The starting design was a 125-residue nanobody (VHH) modelled against the crossover junction endodeoxyribonuclease RusA from Pseudoalteromonas. It lay along a target helix, which it met with all three CDRs and part of its framework. All structures and binding outcomes described here are computational estimates, and none was measured.

Target sequence: MINLTLPYPPTVNHYWKSTVKRVAGNKGRVITRVSDEGKAFAEQVFWLVREQKAHKKLKADLKLVIHIYVPDRRRRDIDNLSKSLFDAMQKAGVYEDDTQIKDYRMIHSGIVKGGKVTLSIEEI

Starting nanobody sequence: EVQLVESGGGLVEAGGSLRLSCVASGLTVYNHPMAWFRQVPGQEREFVSHIAGKIDITYYADSVKGRFTISRDNAKNAMYLQMNELKPDDTAVYYCAAPGVKDGEYILDVDDVFWGQGTQVTVSS

Here is the predicted structure of the unmutated complex.
């Protein structure tokens, strides 16, 4: 079992951005990539995973329990945080591929200034 | 070959200030995410601060937030840590660090982190 404490993730719409790429003639194609904000979060996760000794490159199927501590009392969707969080942890080397995650729970767990998440990661 | 060289450590009285520098060669500080860690002998390395590649998005450990400021100078290819309101608990060896990258992106399967040799900061009470 791995335990991690990470910063509050950007929402999926802030983690990814779409740009138009010219491909031929007057045609454009929408390309989706990690935004600058998303890269900064992934870089932070990279460092914190190593500080917490969690860069294990797990290969098994995984079960996650995720406690979300929101940064303030504003209304917030917590279900739009998972894609950003899972992508950043994959990039940081916690596991090889986020398709290994077969079961996860996201639990609203209170308010902490600046926000945070805590995770337990268990191999099935 | 990537090399990171810290400087600016020293002895300072509590409440004082120091500015640490990390000069890089073999990478471009502007495009590379970088971090400061610190270590007390017999303890594990502790995260202090990081700065994102390309843009000035920063993050700080709670213990230093509001007192420390990370920055960079692209002309000197250097990263800095301005440390204000220093406390005896800030006494440590400070390391700058940079992750390995390939083709301009950090690589999930390449675990190499380049570390400097460290600079000692001692805060007297």
């Amino acid at each position: 079992m791995i335990n991690l404490t990470l910063p509050y993730p950007p929402t999926v719409n802030h983690y990814w951005k779409s740009t138009v790429k010219r491909v031929a003639g007057n045609k454009g194609r929408v390309i989706t990539r990690v935004s600058d904000e998303g890269k900064a979060f992934a870089e932070q996760v990279f460092w914190l995973v190593r500080e917490q000794k969690a860069h294990k490159k797990l290969k098994a199927d995984l079960k996650l329990v995720i406690h979300i501590y929101v940064p303030d009392r504003r209304r917030r969707d917590i279900d739009n945080l998972s894609k950003s969080l899972f992508d950043a942890m994959q990039k940081a080397g916690v596991y090889e591929d986020d398709t290994q995650i077969k079961d996860y729970r996201m639990i609203h767990s209170g308010i902490v200034k600046g926000g945070k998440v805590t995770l337990s990661i268990e191999e099935i | 070959e990537v090399q990171l060289v810290e400087s600016g450590g020293g002895l300072v009285e509590a409440g004082g200030s120091l500015r640490l520098s990390c000069v890089a060669s073999g990478l471009t500080v502007y495009n590379h995410p970088m971090a400061w860690f610190r270590q007390v002998p017999g303890q594990e390395r502790e995260f202090v601060s990081h700065i994102a590649g390309k843009i000035d998005i920063t993050y700080y450990a709670d213990s230093v937030k509001g007192r420390f400021t990370i920055s960079r100078d692209n002309a000197k290819n250097a990263m800095y840590l301005q440390m204000n309101e220093l406390k005896p608990d800030d006494t440590a060896v400070y390391y700058c660090a940079a992750p390995g990258v390939k083709d301009g992106e950090y690589i999930l399967d390449v675990d190499d982190v380049f570390w400097g040799q460290g600079t000692q900061v001692t805060v007297s009470s």

Residues are numbered sequentially along each chain, without an antibody numbering scheme. Binder residues A35, F37, F47, H50, A97, P99 and V113 surrounded target W47. Further along the helix, binder P33, G53 and Y106 met target E43, while binder D111 formed a salt bridge with target K57. The starting design served as the first running best.

Relative to the running best, A98→P in CDR3 was predicted to bind worse. The alanine had only grazed target W47, and the mutant could not be placed reliably. Proline restricts the backbone and removes its amide hydrogen, so it may have disturbed the neighbouring binder residues that contacted W47.

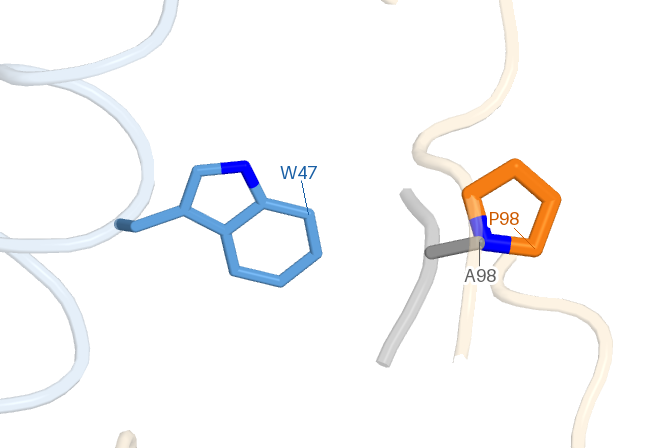
A98→P beside target W47, with the old side chain in gray, the new one in orange and target residues in blue. Only one of the repeated predictions is pictured each time, with dashes for its possible hydrogen bonds; the text goes by what most predictions agree on, which may be fewer bonds.

P33→L in CDR1 weakened predicted binding. The proline had rested against target E43, whereas the mutant had no dependable pose. A longer, more flexible side chain may have fitted poorly so close to the helix.

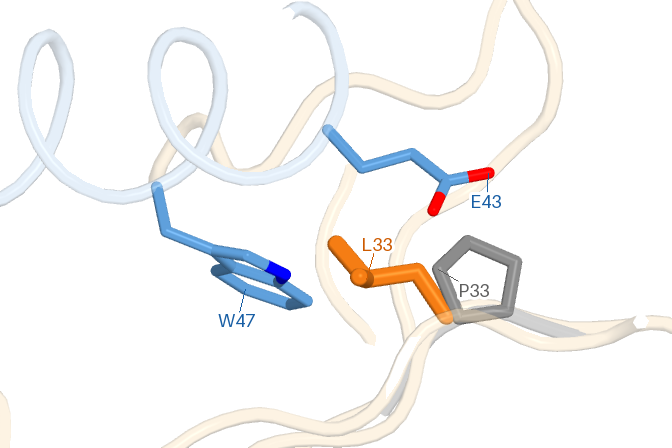
P33→L laid onto the earlier design's pose, with target E43 and W47.

The L108→W mutant, altered in CDR3, was predicted to associate with the target less readily than the running best. The leucine had contacted target K91, but the position of the tryptophan was uncertain. Its large, rigid ring was perhaps difficult to accommodate.

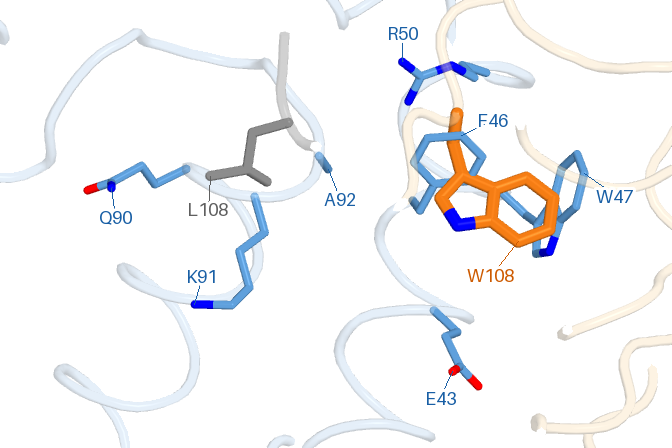
L108→W laid onto the earlier design's pose, with nearby target residues including F46, K91 and A92.

According to the structural model, L108→Q left binding about the same, and the mutation was not kept. Glutamine is polar but close to leucine in size, suggesting that bulk mattered more here than hydrophobicity. The mutant had no reliable pose, however, so whether the contact with target K91 survived was unknown.

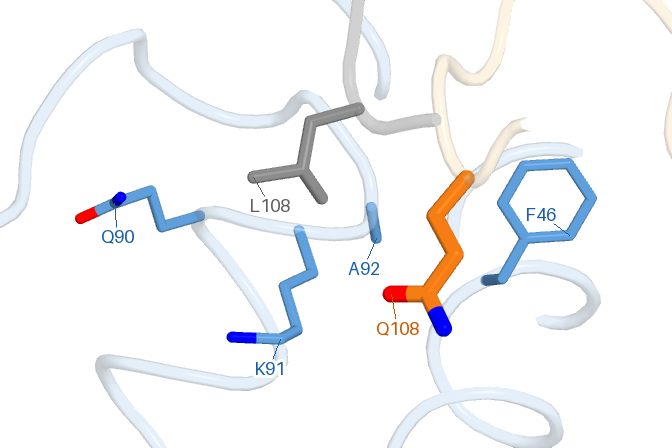
L108→Q laid onto the earlier design's pose, with target F46, Q90, K91 and A92.

The binder with V113→I in CDR3 was predicted to outbind the running best, and replaced it. Isoleucine kept the valine's contacts with target F46 and W47 and also reached R50. Its extra methylene group probably filled space beside the aromatic rings while preserving the branched, nonpolar shape.

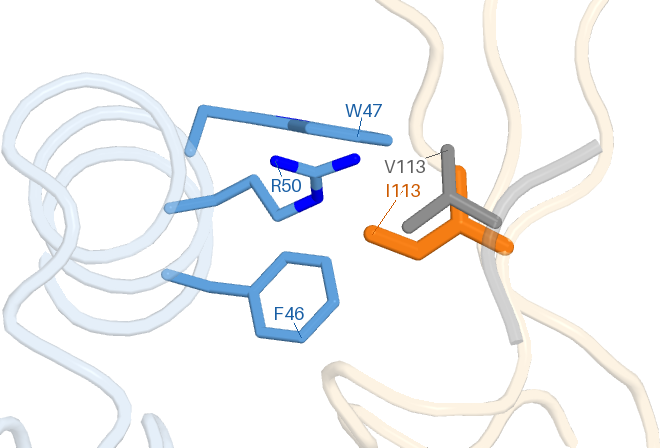
V113→I with target F46, W47 and R50.

When D111→I was introduced into CDR3, predicted binding weakened. The salt bridge to target K57 disappeared, and isoleucine found no lasting partner. Binder I57, Y59 and L108 also lost their respective contacts with target A40, Q44 and E43, suggesting that the charge pair had helped to position the wider interface.

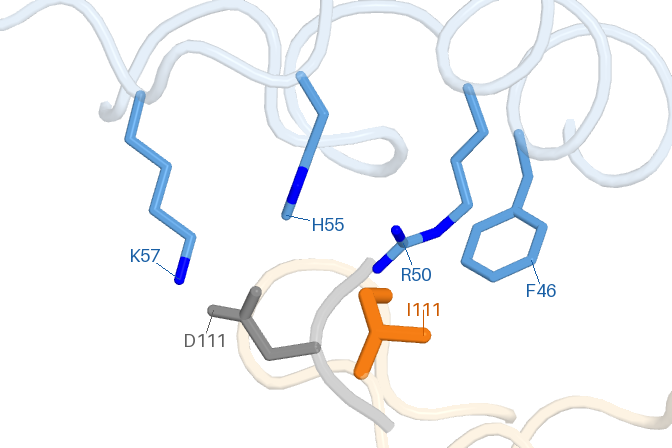
D111→I with target F46, R50, H55 and K57.

Against the running best, which now carried I113, P33→L was predicted to bind far worse. As before, a proline that contacted target E43 was removed and no reliable pose emerged. The change in CDR3 had evidently not made leucine acceptable in CDR1.

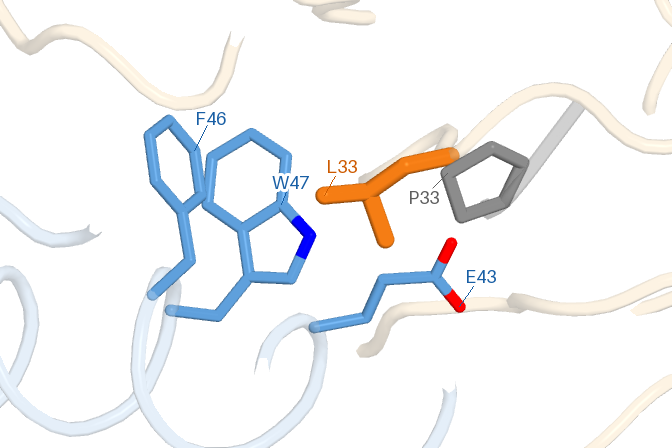
P33→L in the I113 background, with target E43, F46 and W47.

K54→Y in CDR2 strengthened predicted binding and was carried forward. The lysine had only brushed target D36, and the tyrosine made no persistent contact. Elsewhere, binder Y106 gained a contact with target K39, and binder V110 moved from target H55 to A92. Binder L108 lost its contact with target A42, and binder D109 lost a salt bridge to target K57. The benefit may have been indirect, as no contact at the mutated position explained it.

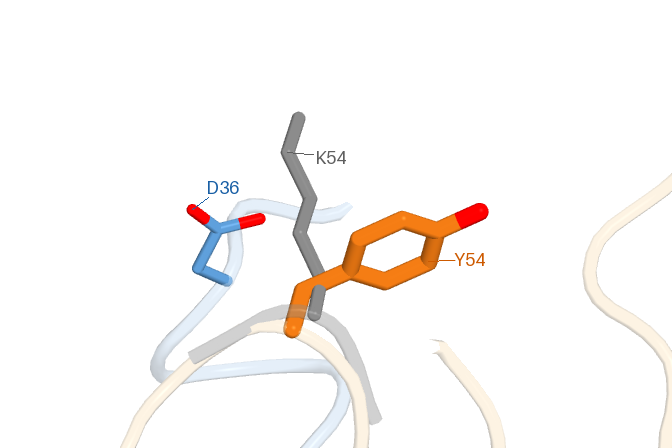
K54→Y with target D36.

The P33→H mutant was expected to associate far less readily than the running best. Although histidine could in principle hydrogen-bond to target E43, which the proline had touched, the mutant could not be placed with confidence. Together with the leucine results, this suggested a need for proline's compactness or backbone rigidity.

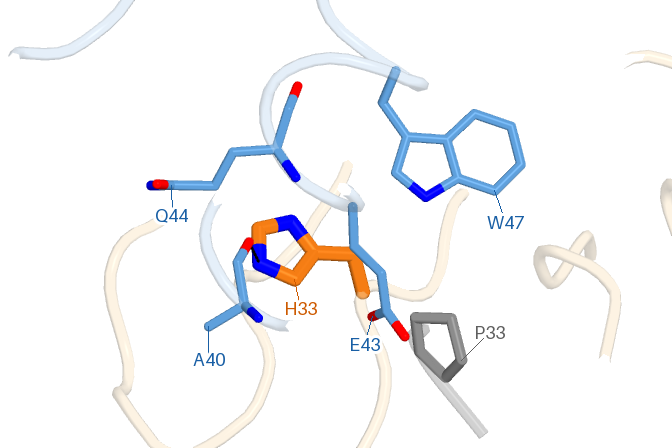
P33→H with target A40, E43, Q44 and W47.

In the model, Y106→R in CDR3 greatly decreased binding. The tyrosine had lain against target K39, A42 and E43 and hydrogen-bonded to the backbone of K39 and E43, whereas arginine held no stable contact. Binder F47 and H50 also lost interactions with target Q44, as did binder Y59 with target A40. A flexible cation was apparently a poor substitute for the flat ring and its hydroxyl, even near a glutamate.

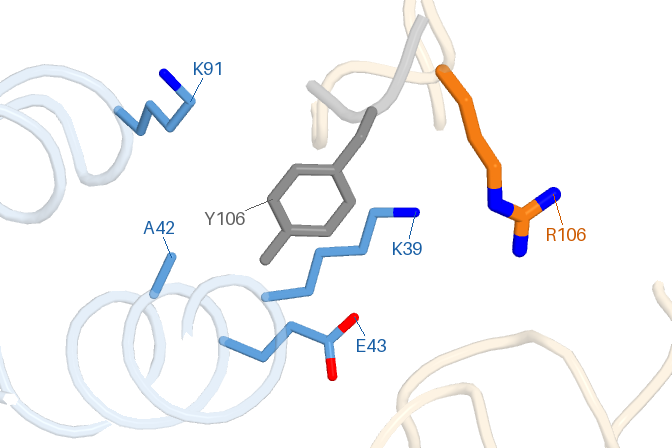
Y106→R with target K39, A42, E43 and K91.

The binder with Y59→F in CDR2 roughly matched the running best in predicted binding and was not retained. Both rings contacted target A40 and Q44, so the hydroxyl appeared to contribute little.

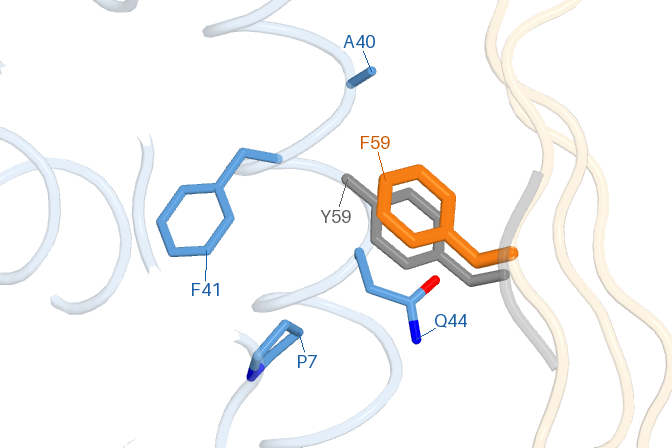
Y59→F with target P7, A40, F41 and Q44.

With G53→R introduced into CDR2, predicted binding fell sharply. Arginine kept the glycine's backbone hydrogen bond to target E43 and added a salt bridge to the same residue. However, binder F47 and H50 lost interactions with target Q44, and binder Y59 lost its contact with target A40. In this background, the new charge pair seemed to come at the expense of the surrounding fit.

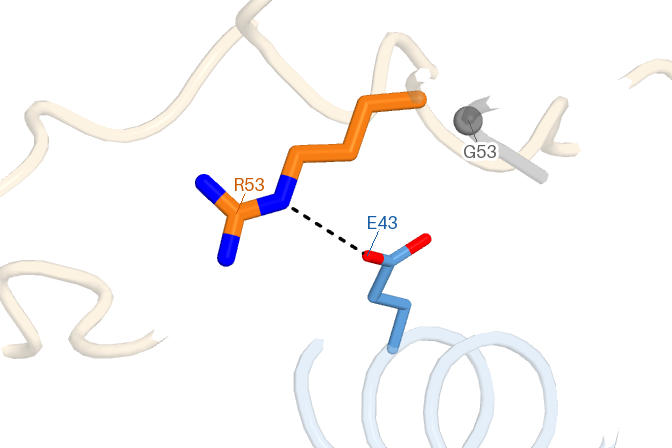
G53→R with target E43.

Compared with the running best, A97→M in CDR3 was computed to bind far worse. The alanine had sat against target W47, and the mutant gave no trustworthy pose. Methionine probably crowded the space occupied by the tryptophan.

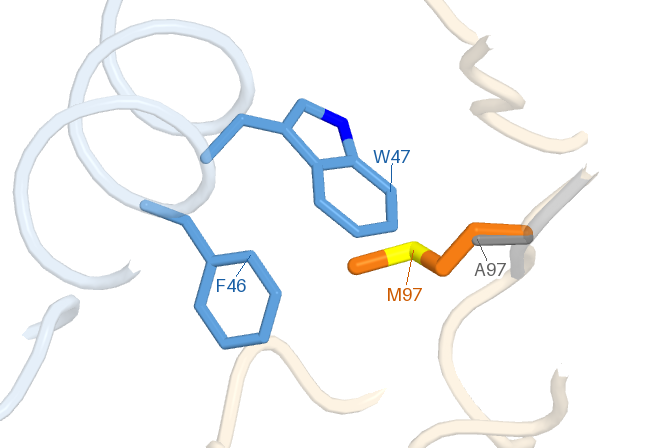
A97→M laid onto the earlier design's pose, with target F46 and W47.

G53→R/Y54→R in CDR2 strengthened predicted binding and became the running best. R53 kept the backbone hydrogen bond to target E43 and lay against that residue without forming a salt bridge, close to the like charge of target K39. R54, like the tyrosine, had no persistent contact, and binder Y106 lost its contact with target K39. The interactions with target Q44 and A40 that G53→R alone had disrupted were preserved. The effect of R53 thus appeared to depend on its neighbour, but Y54→R was not tested alone, and the contacts did not account for the gain.

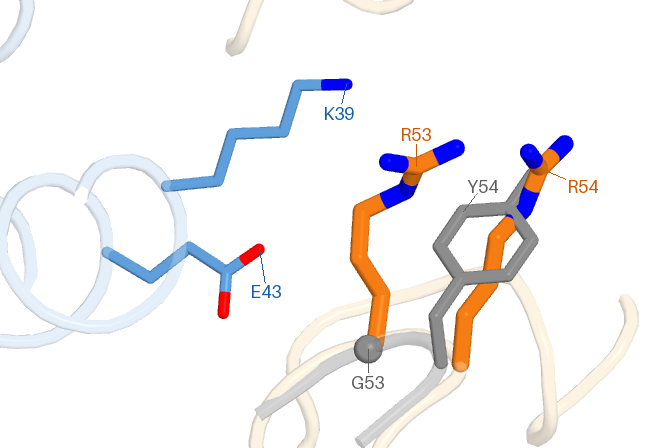
G53→R/Y54→R with target K39 and E43.

The P99→E mutant, altered in CDR3, was predicted to associate far less readily than the running best. The proline had nestled against target F46 and W47, and the mutant's pose was unresolved. Glutamate would bring a charge to this aromatic surface and loosen the loop, either of which could have been costly.

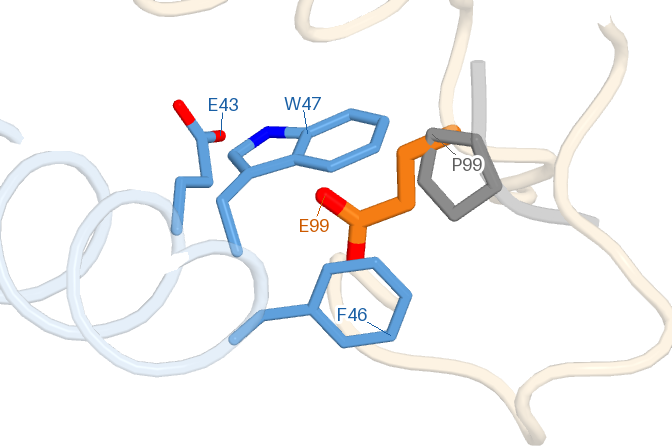
P99→E with target E43, F46 and W47.

The best design overall carried G53→R/K54→R/V113→I relative to the start. It had a confidently modelled interface and was predicted to bind far better than the starting design.

Final nanobody sequence: EVQLVESGGGLVEAGGSLRLSCVASGLTVYNHPMAWFRQVPGQEREFVSHIARRIDITYYADSVKGRFTISRDNAKNAMYLQMNELKPDDTAVYYCAAPGVKDGEYILDVDDIFWGQGTQVTVSS

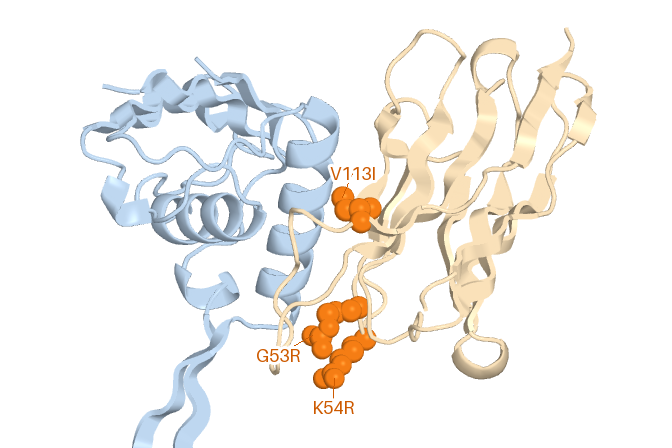
The final complex, with the target in pale blue, the binder in pale orange and side chains that differ from the start as orange spheres.

Overall, the predictions favored a close, largely nonpolar fit around target F46 and W47, with small A97 and A98, rigid P99 and branched I113 in the binder, alongside framework F37 and F47. Along target A40, E43 and Q44, they favored proline at binder position 33 and either tyrosine or phenylalanine at 59, with H50 supplying hydrogen bonds. Tyrosine was preferred to arginine at binder position 106, a medium-sized side chain at 108, and an acidic residue at 111, opposite target K57. Arginine at 53 was favored only together with arginine at 54. The changes to avoid were added bulk at 33, 97 or 108, proline at 98, glutamate at 99, loss of the charge at 111, and a new salt bridge gained at the cost of neighbouring contacts.